# Mutating a minibinder against a Nitrosomonas protein

Our target is the peptidase propeptide and YPEB domain-containing protein from Nitrosomonas.

Target sequence: MTYRHCLLITVFIAGFISEVTAAQETFLHSQTSNQHAEISQQQAVTIARQHIPGRLLSVQHTANSYRVKILSSKGTVRIVTIDANSGAVIATH

Starting binder sequence: SKAKIEAMNEALEEAIKEHAKQNGGLSPEMLDAYAAMYELLNRMWRAEESGSGETEEPRRRILEIMRQYADEPPPPFARFLRVLLA

Structure prediction before any mutation:
Amino acid sequence: MTYRHCLLITVFIAGFISEVTAAQETFLHSQTSNQHAEISQQQAVTIARQHIPGRLLSVQHTANSYRVKILSSKGTVRIVTIDANSGAVIATH
Amino acid sequence: SKAKIEAMNEALEEAIKEHAKQNGGLSPEMLDAYAAMYELLNRMWRAEESGSGETEEPRRRILEIMRQYADEPPPPFARFLRVLLA
């Protein structure tokens, strides 16, 4: 519920998200404007932290990926590379 | 300079890895301290990218965090500190 409201506010600035008022949990479903629209930095951070729990250290956006650096709960600095278009985890280090 | 900030990021990462290895992990307090230091380095990076931000305040705050832990078994900050102060 809180996440739905935050998402609505963020996306509405991009252009009248009346169709998103249904607020499905599958947020990446078929965005039509710019079929190759990138996931947001916040989405990339969320994905990376779900993959490796810990503290966010940095996010770097490259041409086609996000490199999310996380200080894991075990004290290891890890880098999660996420495809900017699909949100898929490409690699971890 | 951005090259110096990149060197600081690498040195801090090495220090964190060594610290965690020596202690079998990091306490939540140290995790928060290291995350705060990284956020301050990110501020310095953004200031360098924009050319309009202040880099001295974040640098000073990093030093203050490190001083808070100087009296415990010292984290392996020597290399990071050299880069930060150089």

All the structures and binding effects here are computed predictions, and experiments might tell a different story.

## The binder's first two helices

We begin with L31V and A35W, both in the binder's helix 2, and this mutant is predicted to bind worse than the start. One side chain shrinks while the other grows into a bulky aromatic. Neither design can be placed reliably on the target, so we have no contacts to explain the difference.

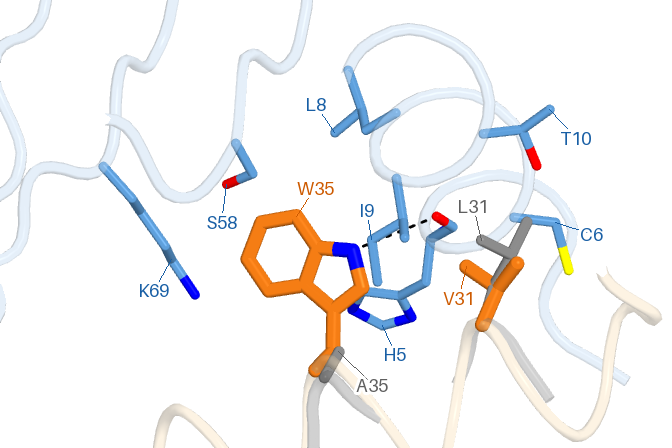
L31V and A35W with target residues including Leu8, Ser58 and Lys69, showing old side chains in gray, new ones in orange and the target in blue. In every panel, a dashed line is a polar contact in that particular model; a bond that most other predictions lack is treated as absent in the text.

Back on the starting design, we pair A20L in helix 1 with N42L in helix 2. Predicted binding is weaker. Both mutations add hydrophobic surface, and the second removes an amide that can form hydrogen bonds, but we cannot separate their effects.

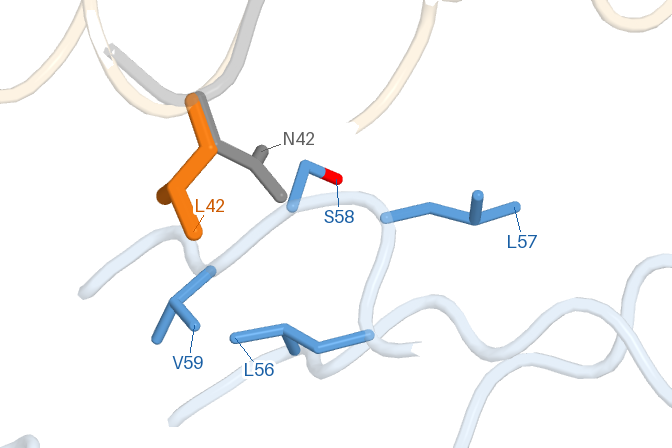
N42L with target residues Leu56, Leu57, Ser58 and Val59.

Next come K4A in helix 1 and P73L in a binder loop, a pair predicted to be neutral. Giving up a positive charge and a rigid proline leaves the binder's placement uncertain, and we keep neither mutation.

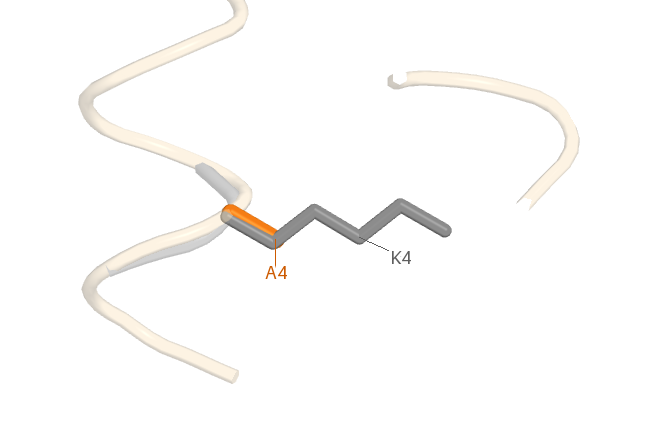
K4A, with no target residue near enough to draw.

What about K17I in helix 1 with Y34M in helix 2? Together they are expected to reduce affinity. A lysine and an aromatic ring give way to greasy, nonaromatic side chains, and still no dependable complex emerges.

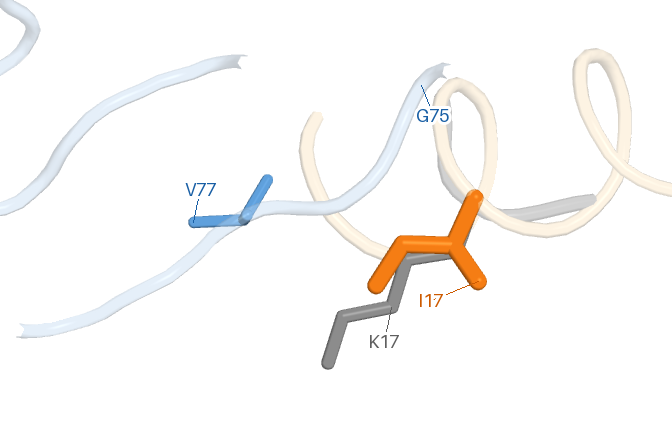
K17I with target residues Gly75 and Val77.

Now take L31N alone, in helix 2, which is predicted to be deleterious. Asparagine is more polar than leucine and less comfortable in a helix. Either property could be responsible, though we have no trustworthy contacts to check.

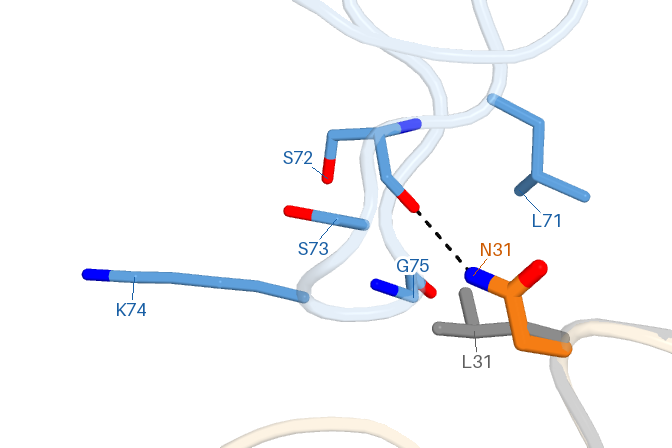
L31N with the target stretch from Leu71 to Gly75.

Within helix 1, we combine E13I and I16H, and the mutant is expected to bind worse. It trades an acid for a hydrophobe and, one turn along, a hydrophobe for a polar ring. How it meets the target is unresolved.

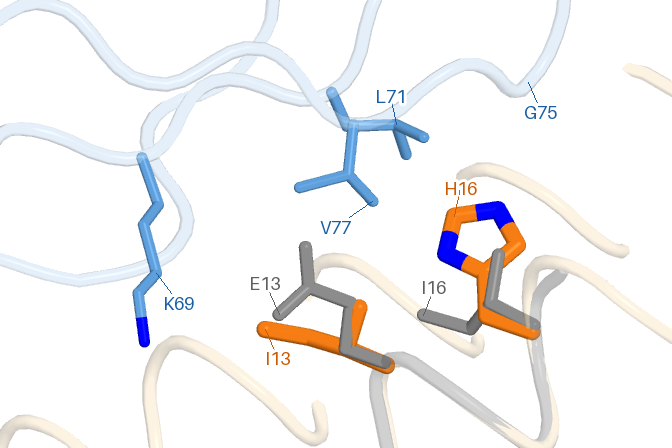
E13I and I16H with target residues Lys69, Leu71, Gly75 and Val77.

## Around helix 2 and the loop before it

L26Y in the binder's loop comes with Y38W in helix 2, and the combination is expected to hurt. Both enlarge a side chain, but without a settled complex we cannot say whether crowding is the cause.

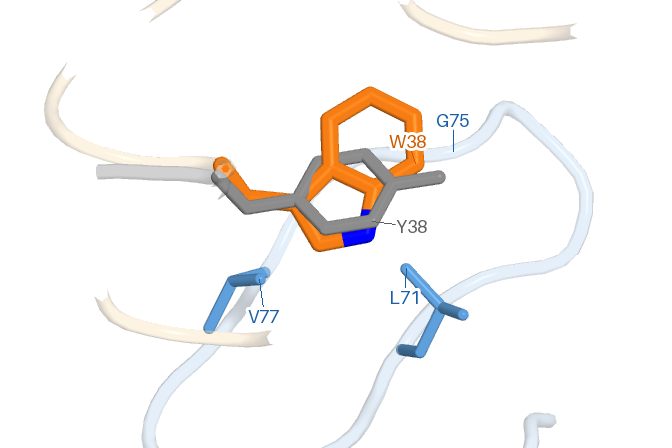
Y38W with target residues Leu71, Gly75 and Val77.

We try another ring in that loop, L26F, alongside N42Y in helix 2. Predicted binding is again weaker. Both mutants with an aromatic at binder position 26 fall behind, although each carries a second mutation that could be to blame.

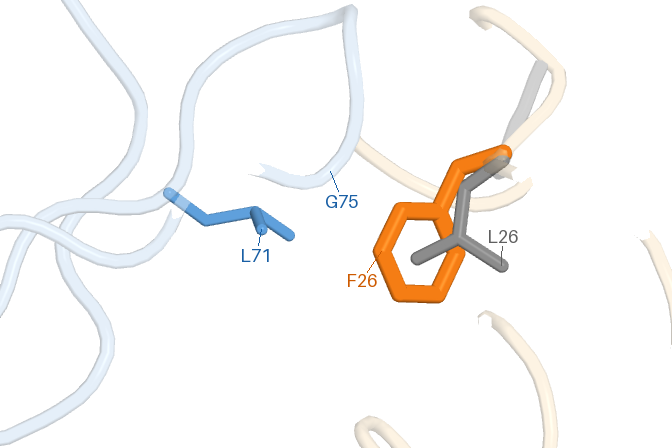
L26F with target residues Leu71 and Gly75.

With L31K in helix 2 and P58L in helix 3, the design is predicted to bind worse. Replacing a helical proline often steadies a fold, so we might suspect the new charge at position 31. That is only a guess, with no reliable contacts behind it.

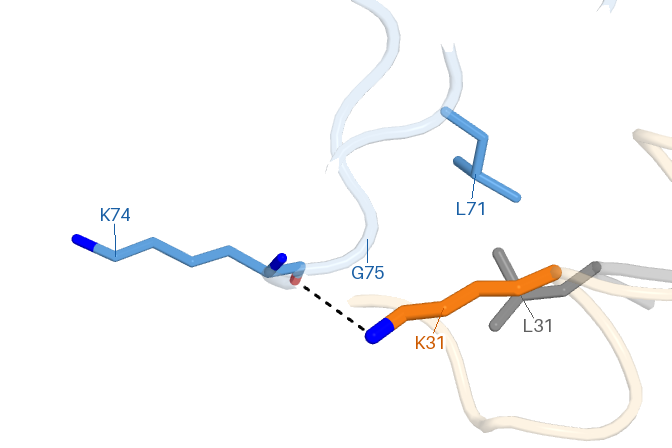
L31K with target residues Leu71, Lys74 and Gly75.

Then we have I16R in helix 1 and A35I in helix 2, which are expected to reduce affinity. One brings a long, charged side chain, and the other puts branched bulk close to the backbone. Placement stays uncertain, and the start is still the running best.

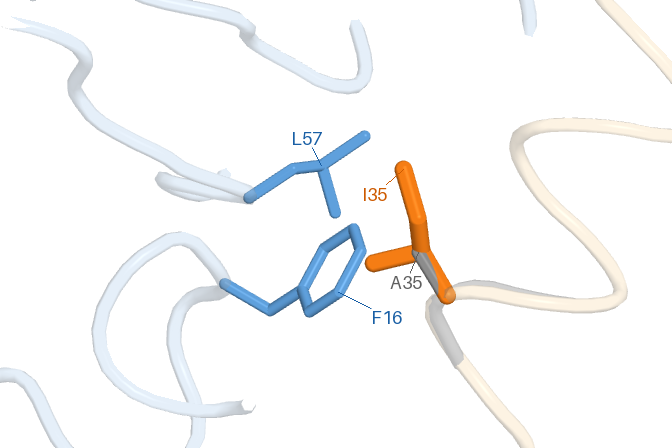
A35I with target residues Phe16 and Leu57.

Now consider P28G and L31M, both early in helix 2. This mutant is predicted to bind better and becomes the running best. Where we had no credible arrangement, we can now read contacts: the binder's Met31 nestles against the target's Arg55, Leu71, Ser72 and Ser73, while its Gly28 just grazes Arg55.

Why might that suit the target? Methionine is hydrophobic like leucine, but unbranched and flexible, so it may fit this surface in a way that leucine, shorter valine, polar asparagine and charged lysine do not. Removing the proline ring may also let the backbone approach Arg55. The mutations arrive together, so neither gets sole credit.

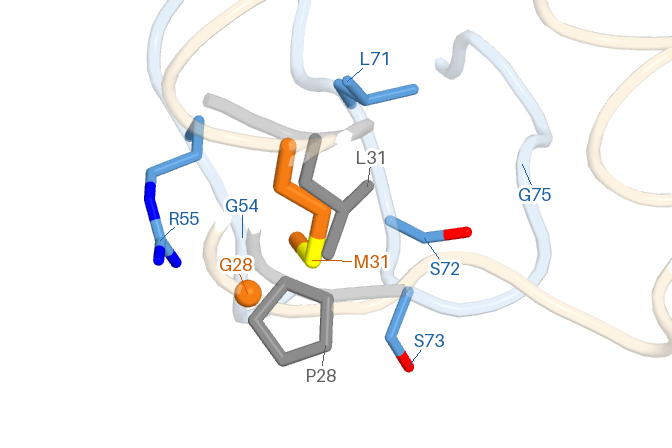
L31M and P28G with target residues including Arg55, Leu71, Ser72 and Ser73.

## Helix 1 and its surroundings

Carrying both forward, we add A20G in helix 1, and predicted binding is stronger. The binder's Ala20 rests on target Gly75, whereas Gly20 only brushes target Lys74. Meanwhile, a hydrogen bond appears between the backbones of binder Lys17 and target Gly75.

Losing the methyl group plausibly lets the helix settle closer. That would also fit the weaker prediction with leucine here, though that mutant had a second mutation. We keep A20G.

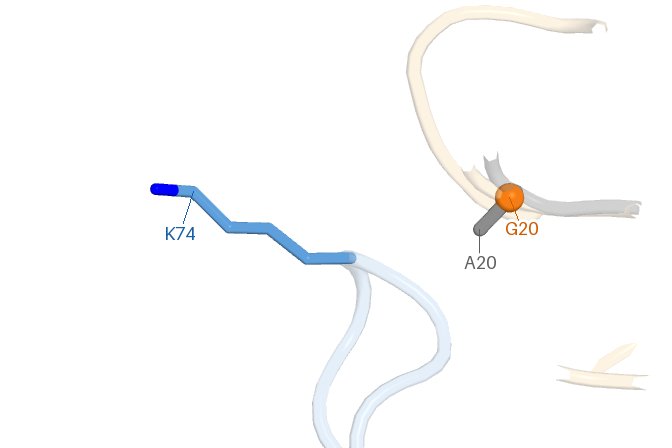
A20G with target residue Lys74.

On that design we make E14A in helix 1 and L84V in helix 4, a pair predicted to be beneficial. Neither position keeps in touch with the target, before or after, and binder Met31 loses some packing against target Gly54. The contacts do not explain the gain, but both mutations join the running best.

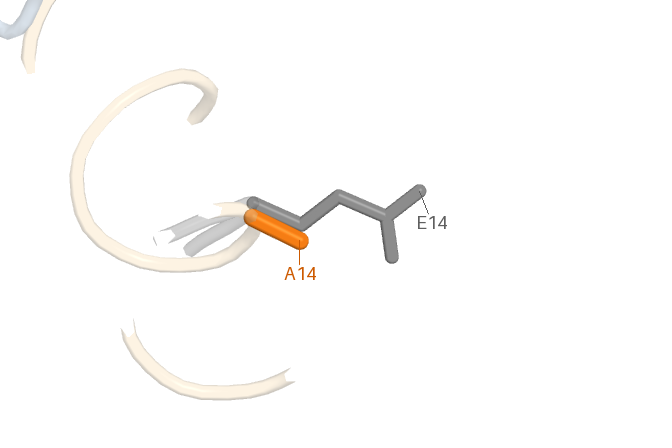
E14A, with no target residue close enough to show.

Q22L, in helix 1, is expected to leave affinity about the same. Neither glutamine nor leucine engages the target consistently here, which may be why the swap matters little. Elsewhere, binder Tyr38 stops packing against target Lys69. We stay with Gln22.

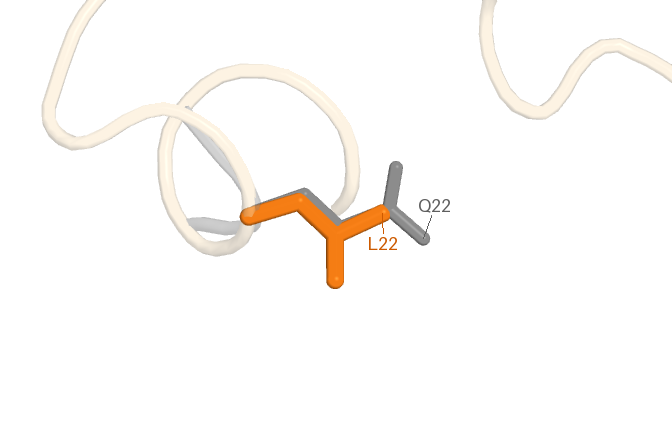
Q22L, with no target residue within drawing range.

Two conservative mutations follow, N9Q in helix 1 and R59K in helix 3, and they are expected to enhance affinity. Neither site holds a lasting target contact in either form. Binder Tyr38 loses its packing against target Lys69, but that also happens in the neutral Q22L mutant, so the cause remains unclear. This mutant becomes the running best.

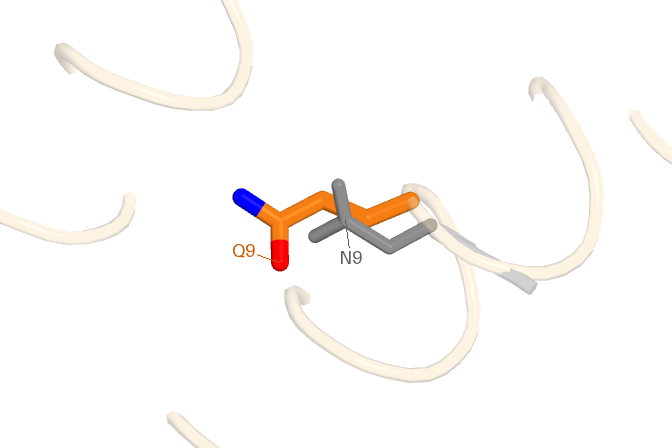
N9Q, with no target residue nearby to display.

We turn to K17L in helix 1 with P76A in a binder loop, and predicted binding is essentially unchanged. In the running best, binder Lys17 now only skims target Gly75, whereas Leu17 forms a hydrogen bond with it, backbone to backbone. Lysine has made that bond before, so it does not require leucine, and regaining it brings no net benefit in this pair. We keep neither mutation.

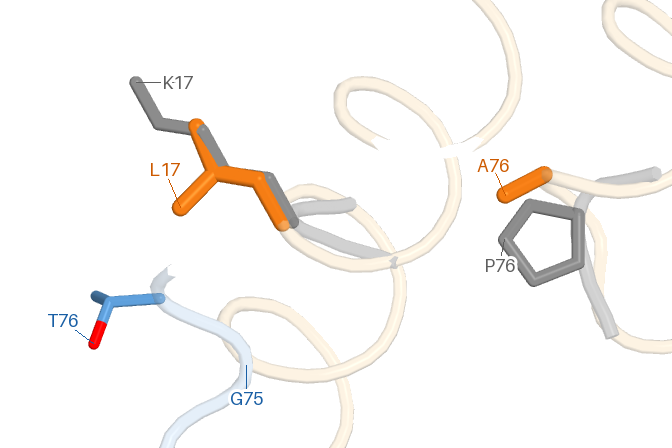
K17L and P76A with target residues Gly75 and Thr76.

## The whole interface

Our overall best carries N9Q, E14A, A20G, P28G, L31M, R59K and L84V. It is predicted to bind far better than the start, and its interface is modelled with confidence.

Final binder sequence: SKAKIEAMQEALEAAIKEHGKQNGGLSGEMMDAYAAMYELLNRMWRAEESGSGETEEPKRRILEIMRQYADEPPPPFARFLRVVLA

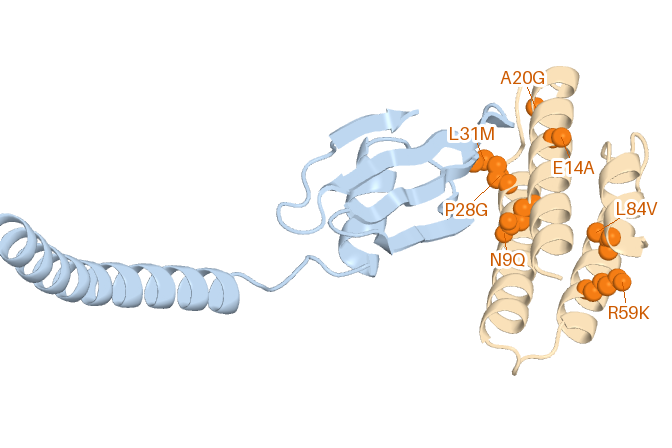
The final complex, with the target in pale blue, the binder in pale orange and side chains that differ from the start as orange spheres.

So what does this target want? The predictions favor hydrophobic side chains of moderate size over its strands and the loop at Ser73. The binder's Met31 covers target Arg55, Leu71, Ser72 and Ser73. Binder Leu26 lies against target Leu71 and Gly75 and makes a backbone hydrogen bond with Ser73, while binder Ile16 also leans on Gly75.

They also favor acidic and polar partners for the target's positive charges. Binder Asp32 forms a salt bridge with target Arg55, and binder Glu13 forms one with target Lys69 while resting against Val77. Binder Tyr38 hydrogen bonds to that same lysine and packs against target Leu57, whose backbone makes a hydrogen bond with binder Asn42.

Where the chains come close, the predictions favor small binder residues: glycine at 20, glycine at 28, whose backbone hydrogen bonds to target Arg55, and alanine at 35, tucked against that arginine.

On the binder, they argue against asparagine at 31. More tentatively, because these mutations come in pairs and without a reliable complex, they disfavor valine or lysine at 31, bulk at 20 or 35, aromatics at 26, and replacing Glu13, Ile16, Tyr38 or Asn42.